# Nanobody design against an actinomycete N-acetyltransferase

This site on an N-acetyltransferase from Actinomycetes confronts a binder with mixed chemistry. Helices place arginines beside aliphatic side chains, strands carry small and hydrophobic residues, and a loop combines aspartates, histidine and prolines. The problem is to cover the nonpolar surface without burying polar groups that lack partners.

Target sequence: MDGGDDQRDGAEPSPVETTERLLLHRPAETDLDELFALYSDPRLAEGDPLLLHPTRAHTRAVLDRRREQWARDGLSSWVVRERNPRGGGGLIGVGGCSLLAGTAWNVAFTLHPDHWDKGYAQEIATAGIGRARLLRPELPITAVVVEQNRRSHRAVERLGLVRAWAGTDAHSPDPTARVVLYADRPLSAERIDRLTS

Starting nanobody (VHH): EVQLVESGGGLVQAGGSLRLSCAASGSTFPFPISRWYRQAPGKQRELVASIRVDGSTRYVDSVKGRFTISRDNAENTLYLQMNSLKPEDTAVYYCWDYLGDYRTDGYWGQGTQVTVSS

In silico complex, binder last:
Amino acid sequence: MDGGDDQRDGAEPSPVETTERLLLHRPAETDLDELFALYSDPRLAEGDPLLLHPTRAHTRAVLDRRREQWARDGLSSWVVRERNPRGGGGLIGVGGCSLLAGTAWNVAFTLHPDHWDKGYAQEIATAGIGRARLLRPELPITAVVVEQNRRSHRAVERLGLVRAWAGTDAHSPDPTARVVLYADRPLSAERIDRLTS
Amino acid sequence: EVQLVESGGGLVQAGGSLRLSCAASGSTFPFPISRWYRQAPGKQRELVASIRVDGSTRYVDSVKGRFTISRDNAENTLYLQMNSLKPEDTAVYYCWDYLGDYRTDGYWGQGTQVTVSS
């Protein structure tokens, strides 16, 4: 019916954007409980415990920062829901593009494990890239993917991003952990350093 | 919202000691990872030390055995104890706290100058 009409949702406050199957909301105070449920699900952090939020206060800080980024930069991560849910219509993930290190529109997404392998990461990322290019087309599109995350590598490569650098994951407690930096264009060594440090 | 303020820098003779502090304001302490970086004139910023919420630490080789990172959760404060200082340690020292959202993004302090004279 009218549930996914961008004209209605994007009129004055513009809190919602629509894709083929998804509703993309700017993060709101009322999302806190569902965001904490997402970020405290241990299945998300298999191999990377840094993704887990140890307390609700950490999720609150992340929520506040995302809202600040939206206000400051005009774009950050969305809260994601299905347009026509089979279940209760809850939060299924977060993602989009945000300004990283002042130098790139970085693509990131985190989907609830029950919603993997449905192509949702592609829809979220495509929407985010589109918005990023409208706002500041001079900045590259990037993504940082943990080496072992085969789903994310496939998703990012399907977006047309290519490997620009690979190396040690500076954020991992495991000194052997590695990440790959993807980009839509060649990156200078300086930009690579800012994005991977 | 979250603000990090470094203090404790200054001028010290080689072989001396300083203790840097980074006070965090806000409601998210302790952070999953906290770090000290430094930037010498004309150089890129480099990692010095890190501490994780589980207490584990890591140091760059040039400071191992001389510097100790620690955290006081009751005071929301990160510390760097610097002993046996060398002129090569001269730099602006920054604290950094990872919020757990983006892998390379976090909160930065404003920096505190450490100058080691020979």
């Amino acid at each position: 019916m009218d549930g996914g009409d961008d004209q209605r949702d994007g009129a004055e406050p513009s809190p919602v954007e629509t894709t083929e199957r998804l509703l993309l909301h700017r993060p709101a105070e009322t999302d806190l409980d569902e965001l904490f449920a997402l970020y405290s699900d241990p299945r998300l952090a298999e191999g990377d415990p840094l993704l887990l939020h140890p307390t609700r206060a950490h999720t609150r800080a992340v929520l506040d920062r995302r809202r600040e980024q939206w206000a400051r930069d005009g774009l950050s991560s969305w809260v994601v829901r299905e347009r026509n849910p089979r279940g209760g219509g809850g939060l299924i993930g977060v993602g989009g593009c945000s300004l990283l290190a002042g130098t790139a529109w970085n693509v990131a997404f985190t989907l609830h494990p029950d919603h993997w392998d449905k192509g949702y990461a592609q829809e979220i990322a495509t929407a985010g890239i589109g918005r990023a290019r409208l706002l500041r087309p001079e900045l590259p599109i990037t993504a940082v993917v943990v080496e072992q995350n085969r789903r994310s590598h496939r998703a990012v490569e399907r977006l047309g991003l290519v490997r620009a650098w690979a190396g040690t994951d500076a954020h991992s407690p495991d000194p052997t952990a590695r990440v790959v930096l993807y980009a839509d264009r060649p990156l200078s060594a300086e930009r690579i350093d800012r994005l991977t440090s | 919202e979250v603000q990090l303020v470094e203090s404790g820098g200054g001028l010290v003779q080689a072989g001396g000691s300083l203790r840097l502090s980074c006070a965090a304001s806000g409601s998210t302490f302790p952070f999953p990872i906290s770090r000290w970086y430094r930037q010498a004139p004309g150089k890129q910023r480099e990692l010095v030390a890190s501490i994780r919420v589980d207490g584990s630490t890591r140091y760059v080789d040039s400071v191992k055995g001389r510097f100790t990172i620690s955290r006081d959760n009751a005071e929301n404060t990160l510390y760097l104890q610097m002993n046996s200082l060398k002129p090569e340690d001269t730099a602006v020292y920054y604290c950094w706290d990872y919020l757990g959202d983006y892998r390379t993004d976090g909160y930065w302090g404003q920096g505190t100058q450490v100058t080691v004279s020979s």

All interfaces here are modelled, and their effects on binding are predicted rather than measured. Each variant is made from and compared with the baseline, the best design so far. Numbering is sequential along each chain and follows no antibody scheme. Mutations are always in the binder.

1. Y98->N + L99->R + Y102->H alters CDR3, where Y98 rests on target L50, L99 lies against target A61, V62 and R65, and Y102 contacts target R66 and hydrogen-bonds to S77. The variant is predicted to bind much worse. The model finds no reliable placement for it, so its contacts are unknown. An arginine beside target R65 may be repelled, though all three mutations could contribute.

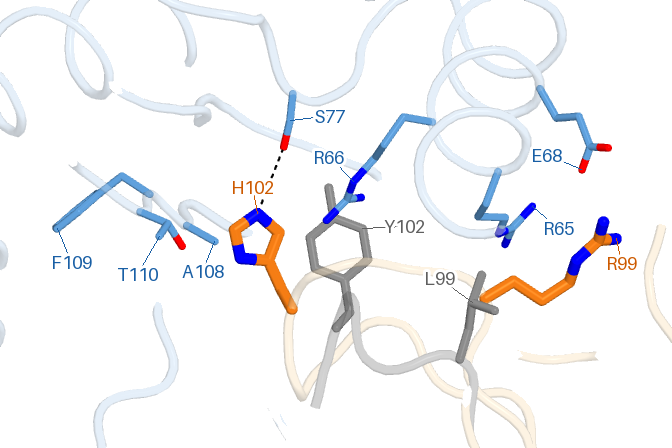
Y102->H and L99->R near target R65, R66 and S77, with old side chains in gray, new ones in orange and target residues in blue. The close-ups each come from a single predicted structure, whose polar contacts are dashed; the text goes by what most predictions agree on, which may be fewer bonds.

2. T28->K + Y102->F changes a CDR1 residue with no lasting contact and removes the hydroxyl that bonds to target S77. It ranks about level with the baseline and is not kept. In a shifted pose, F102 lies among target R66, S77, V94, A108 and F109, while binder W96, R103 and T104 gain contacts with target H171, V146 and L100, respectively. The new interactions may offset the lost hydrogen bond.

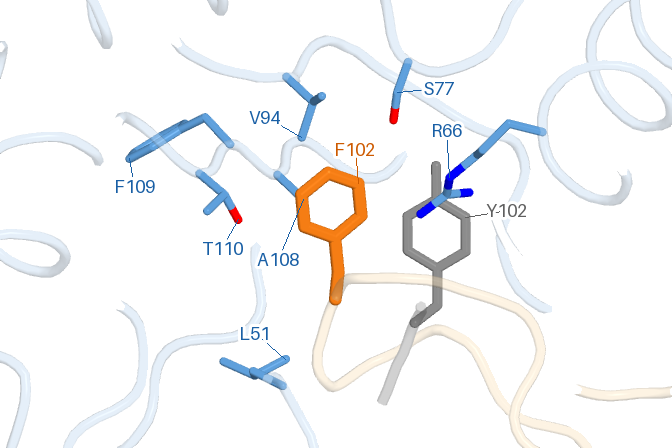
Y102->F among target R66, S77, V94, A108 and F109.

3. P30->S + T104->R replaces two peripheral residues: P30 grazes target H58, and T104 grazes target L100 and H171. The result is a poorer predicted binder with an uncertain pose. Such slight contacts do not explain the loss.

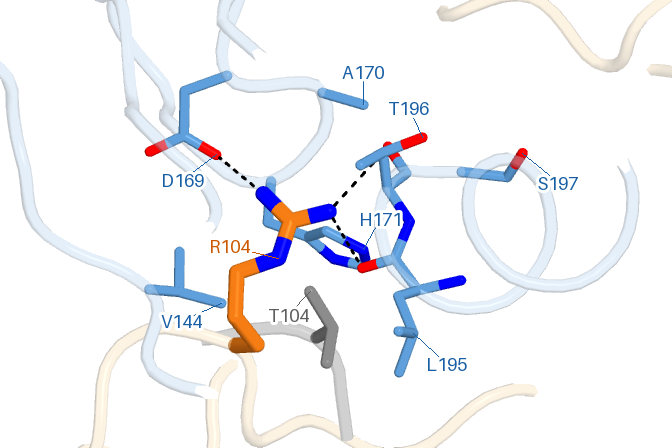
T104->R near target D169, A170 and H171.

4. L99->T + Y107->F shortens the leucine on target A61, V62 and R65 and takes the hydroxyl from a tyrosine lying against target R65. The pair is computed to be unfavorable, and no dependable complex emerges. Threonine probably covers the helix less well than leucine, but the missing hydroxyl could also matter.

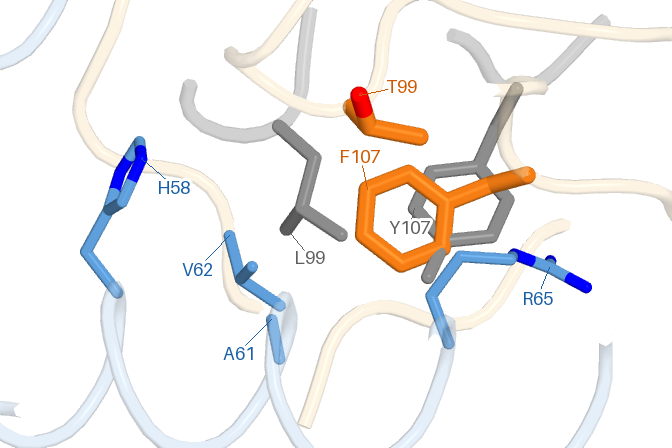
L99->T and Y107->F beside target A61, V62 and R65.

5. R58->K + L99->R changes a CDR2 arginine that skims target P173, D174 and P175, along with the leucine on target A61, V62 and R65. This variant ranks far worse and cannot be placed with confidence. It shares L99->R with variant 1, which suggests that positive charge is ill suited to this patch, though neither variant isolates it.

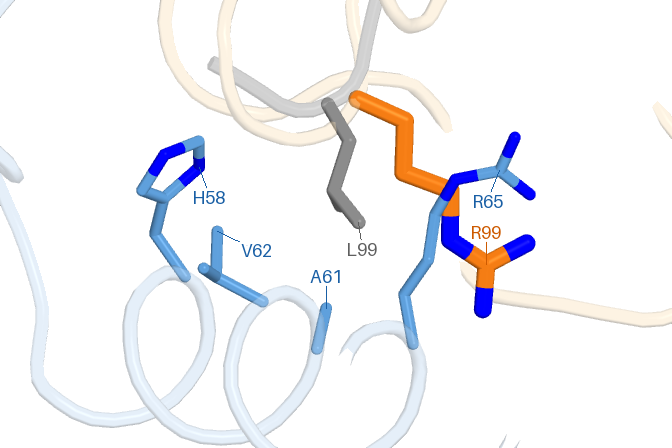
L99->R beside target H58, A61, V62 and R65.

6. R35->Y + R52->I removes two arginines: R35 hydrogen-bonds to the backbone of target A170, and R52 leans on target L50 and P173. By the model, the variant is less likely to bind. Its pose is unresolved, but a rigid tyrosine may be unable to reproduce arginine's bond to the loop backbone.

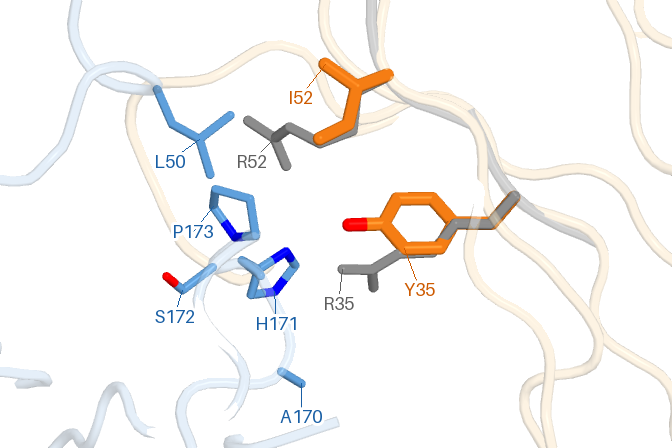
R35->Y and R52->I near target L50, A170 and P173, with the variant laid onto the earlier design's pose.

7. G100->A + Y107->T adds a methyl group where glycine brushes target L50 and H53, and removes the ring against target R65. Predicted binding is worse, with no clear binding geometry. The loop may need glycine's backbone freedom, or threonine may be too short to cover the arginine.

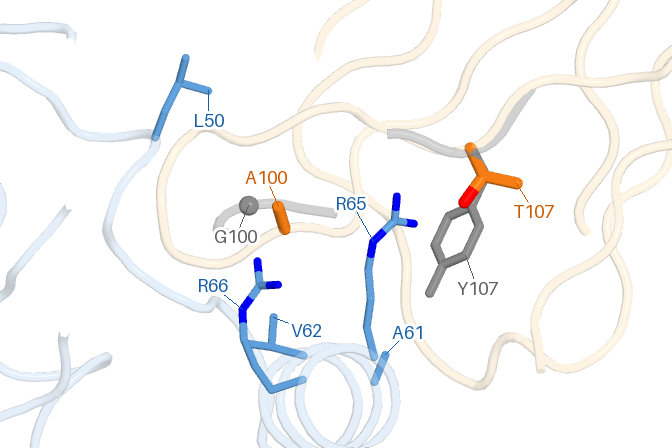
G100->A and Y107->T near target L50, V62 and R65, with the variant superimposed on the earlier design's pose.

8. D101->E + Y107->E lengthens the acid that touches target V62 and forms a salt bridge with R66, and puts another acid in place of the ring on target R65. The variant ranks worse, and its placement is doubtful. Matching the target's arginines with negative charge is apparently not enough, and side-chain length and packing may count too.

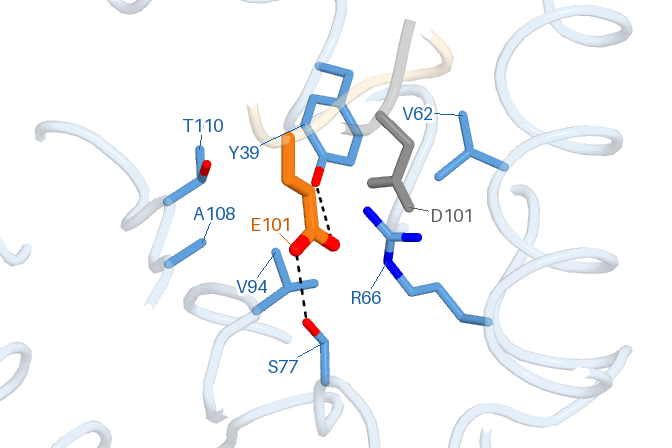
D101->E near target V62, R66 and S77.

9. L99->N + T104->V makes the residue on target A61, V62 and R65 polar, and the one grazing target L100 and H171 nonpolar. The combination is computed to be strongly unfavorable and yields no trustworthy pose. As with the other L99 replacements, lost hydrophobic contact with the helix is a plausible cause.

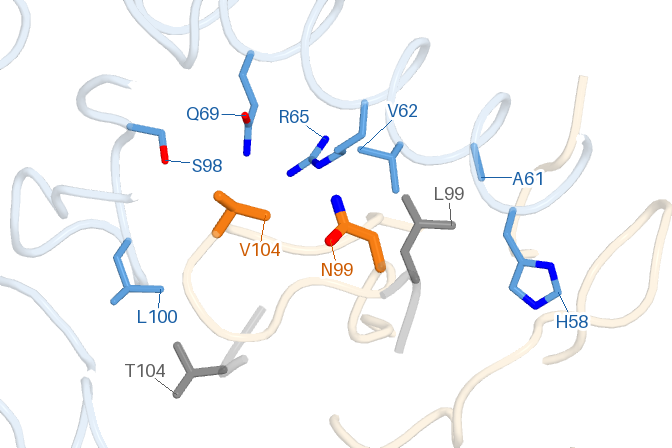
L99->N and T104->V near target A61, V62, R65 and L100.

10. Y102->N + D105->F replaces the tyrosine at target R66 and S77, and an aspartate that pairs with target R65 and touches L100. The model makes this variant less likely to bind and leaves its contacts undetermined. Giving up both a salt bridge and the ring's packing may account for the drop.

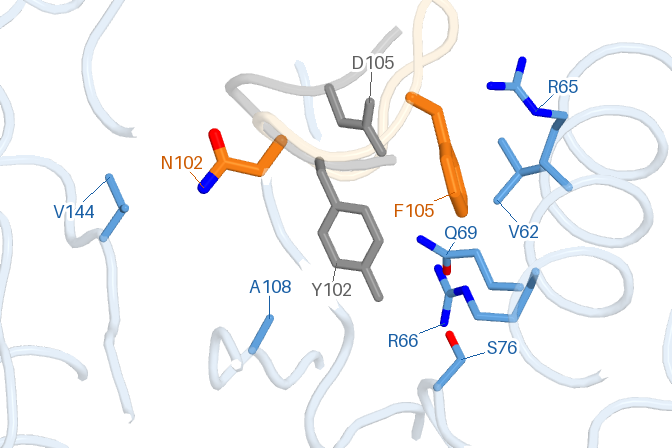
Y102->N and D105->F near target R65, R66 and Q69.

11. R52->K + Y102->D + Y107->D changes the arginine on target L50 and P173 and turns the tyrosines on target R66 and R65 into acids. It is a poorer predicted binder, without a settled pose. As in variant 8, carboxylates seem an inadequate substitute for broad contact with these arginines. The starting design is still the baseline.

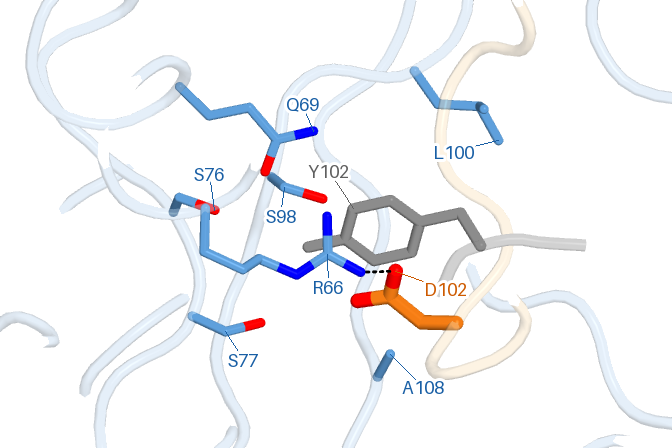
Y102->D near target R66, S77 and A108.

12. V53->R + S56->R puts arginines at two CDR2 positions that make no consistent target contact. The variant is predicted to bind much better and becomes the baseline. The pose shifts, and R53 reaches target L50 and P54, while R56 still has no regular partner. Binder I33 now meets target P173, and binder R35 gains hydrogen bonds to the backbone of target S172 and P173. Arginine's reach and the closer hold on this loop probably help, but neither mutation is tested alone.

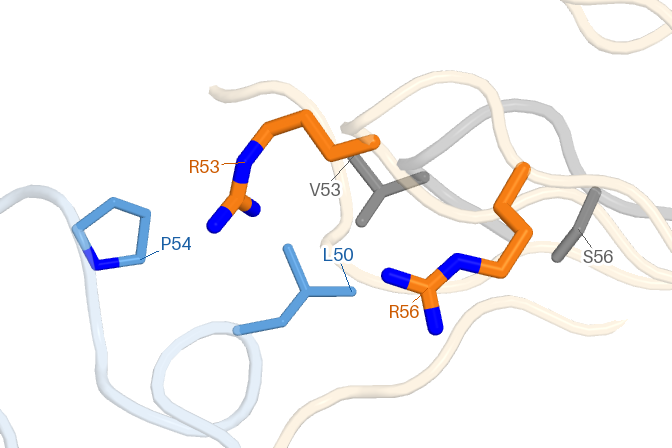
V53->R and S56->R with target L50 and P54.

13. F29->L + D54->G + G106->S changes a ring that now lies on target A57, H58 and A61, an aspartate at the edge of target L50, and a glycine whose backbone bonds to target R65. The variant ranks far below the baseline, and its orientation is unclear. Leucine may cover the helix less fully, or serine may distort the backbone that meets the arginine.

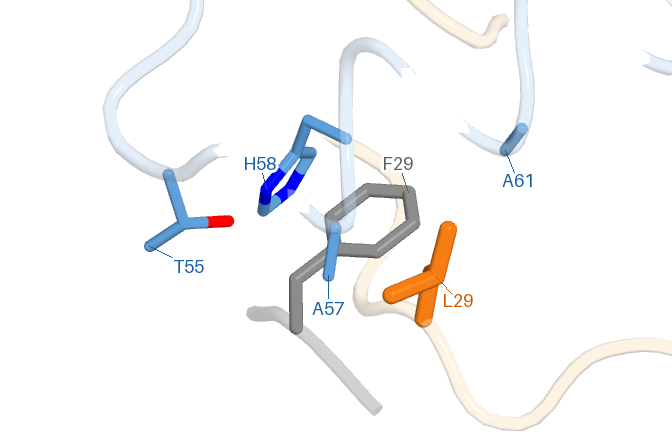
F29->L beside target A57, H58 and A61.

14. Y102->L + Y107->Q removes two rings: Y102 contacts target R66, A108 and F109 and bonds to S77, while Y107 rests on target R65. By the model, binding is much less likely, and no credible pose is found. Lost aromatic packing is a reasonable explanation, though it cannot be assigned to either position.

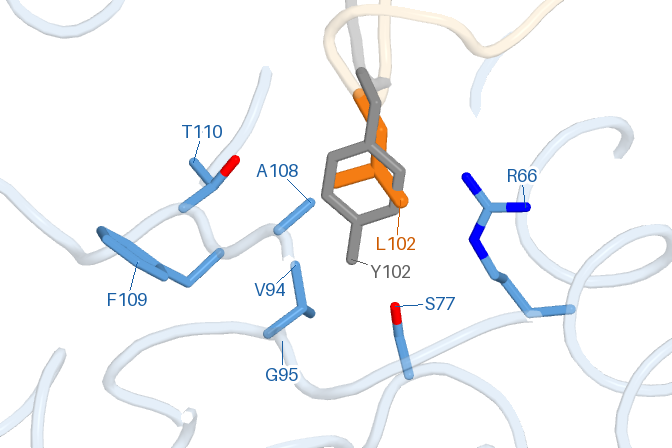
Y102->L among target R66, S77, A108 and F109.

15. R52->F + Y102->F replaces an arginine that now forms a salt bridge with target D48 and touches L50, and the tyrosine at target R66, S77, A108 and F109. This is a better predicted binder, and both mutations enter the baseline. The pose moves, setting F52 against target H171, S172 and P173, and F102 among target Y39, V94, A108, F109 and T110. Binder I33 trades target P173 for H171, and binder R53 bonds to the backbone of target L52. Binder R35 settles against target A170 but loses its bonds to S172 and P173. Since Y102->F brings no gain in variant 2, the fit of F52 against histidine and proline rings may be the difference, although the backgrounds differ.

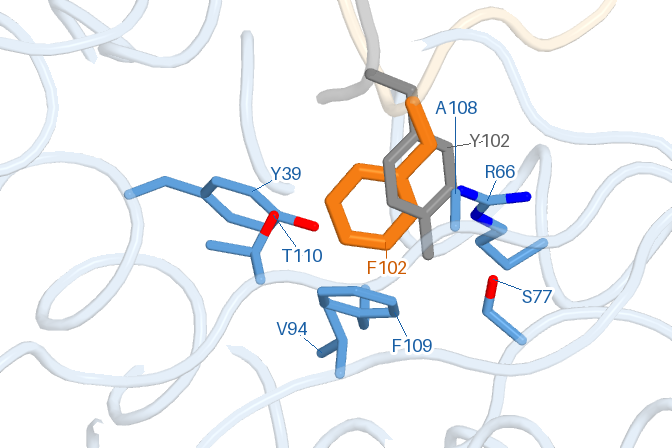
Y102->F among target Y39, V94, A108, F109 and T110.

16. F102->P + R103->Y + T104->L rewrites a stretch of CDR3. F102 sits among target Y39, V94, A108, F109 and T110; R103 touches target V144 and H171 and pairs with D169; T104 only brushes target R66, Q69, S98 and L100. The change is computed to be favorable and is carried forward. P102 keeps only target A108, while Y103 lies against target R66, S77, G95, G96, S98 and A108. Its side chain hydrogen-bonds to the backbone of target G95 and A108, and its own backbone bonds to target Q69 and S98. L104 covers target V62, R65, R66 and Q69, and binder G106 loses its bond to target R65. Proline may shape the loop so that Y103 takes over the aromatic role while leucine adds helix contact, but the three effects are not separated.

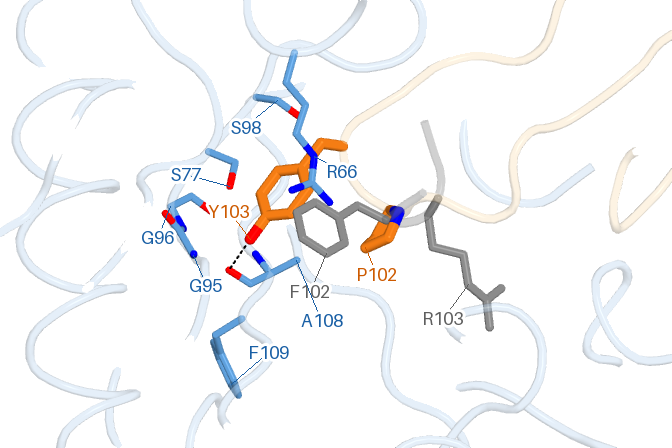
R103->Y and F102->P near target S77, G95, G96, S98 and A108, with the old binder laid onto the new pose.

Variant 16 is the best design overall and is predicted to bind far better than the start. It carries R52->F + V53->R + S56->R + Y102->P + R103->Y + T104->L.

Final sequence: EVQLVESGGGLVQAGGSLRLSCAASGSTFPFPISRWYRQAPGKQRELVASIFRDGRTRYVDSVKGRFTISRDNAENTLYLQMNSLKPEDTAVYYCWDYLGDPYLDGYWGQGTQVTVSS

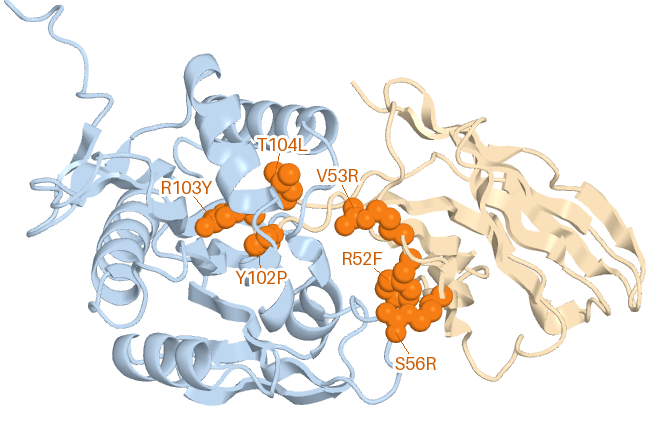
The whole final complex, with the target in pale blue, the binder in pale orange and side chains that differ from the start as orange spheres.

The predictions favor a binder that covers the target helix from A57 to Q69 with nonpolar and aromatic side chains, here F29, P32, L99, L104 and Y107, with binder D101 providing a salt bridge to target R66. They also favor a CDR3 aromatic ring against the strands around target A108. That ring can come from position 102 or 103, and in the best design it is a tyrosine at 103 that also bonds to the target backbone.

On the target loop from D169 to P173, the favored arrangement combines rings with long hydrogen-bond donors. Binder F52, W96 and Y98 meet target H171, while binder R35 and R58 bond to the loop's backbone. Binder R53 reaches target L52 and P54, and binder R56 rests on target P173.

The predictions argue against polar or charged residues at binder position 99, against replacing Y107, and against trading rings for acids merely to match the target's arginines. Each of these cautions is inferred from variants with several mutations.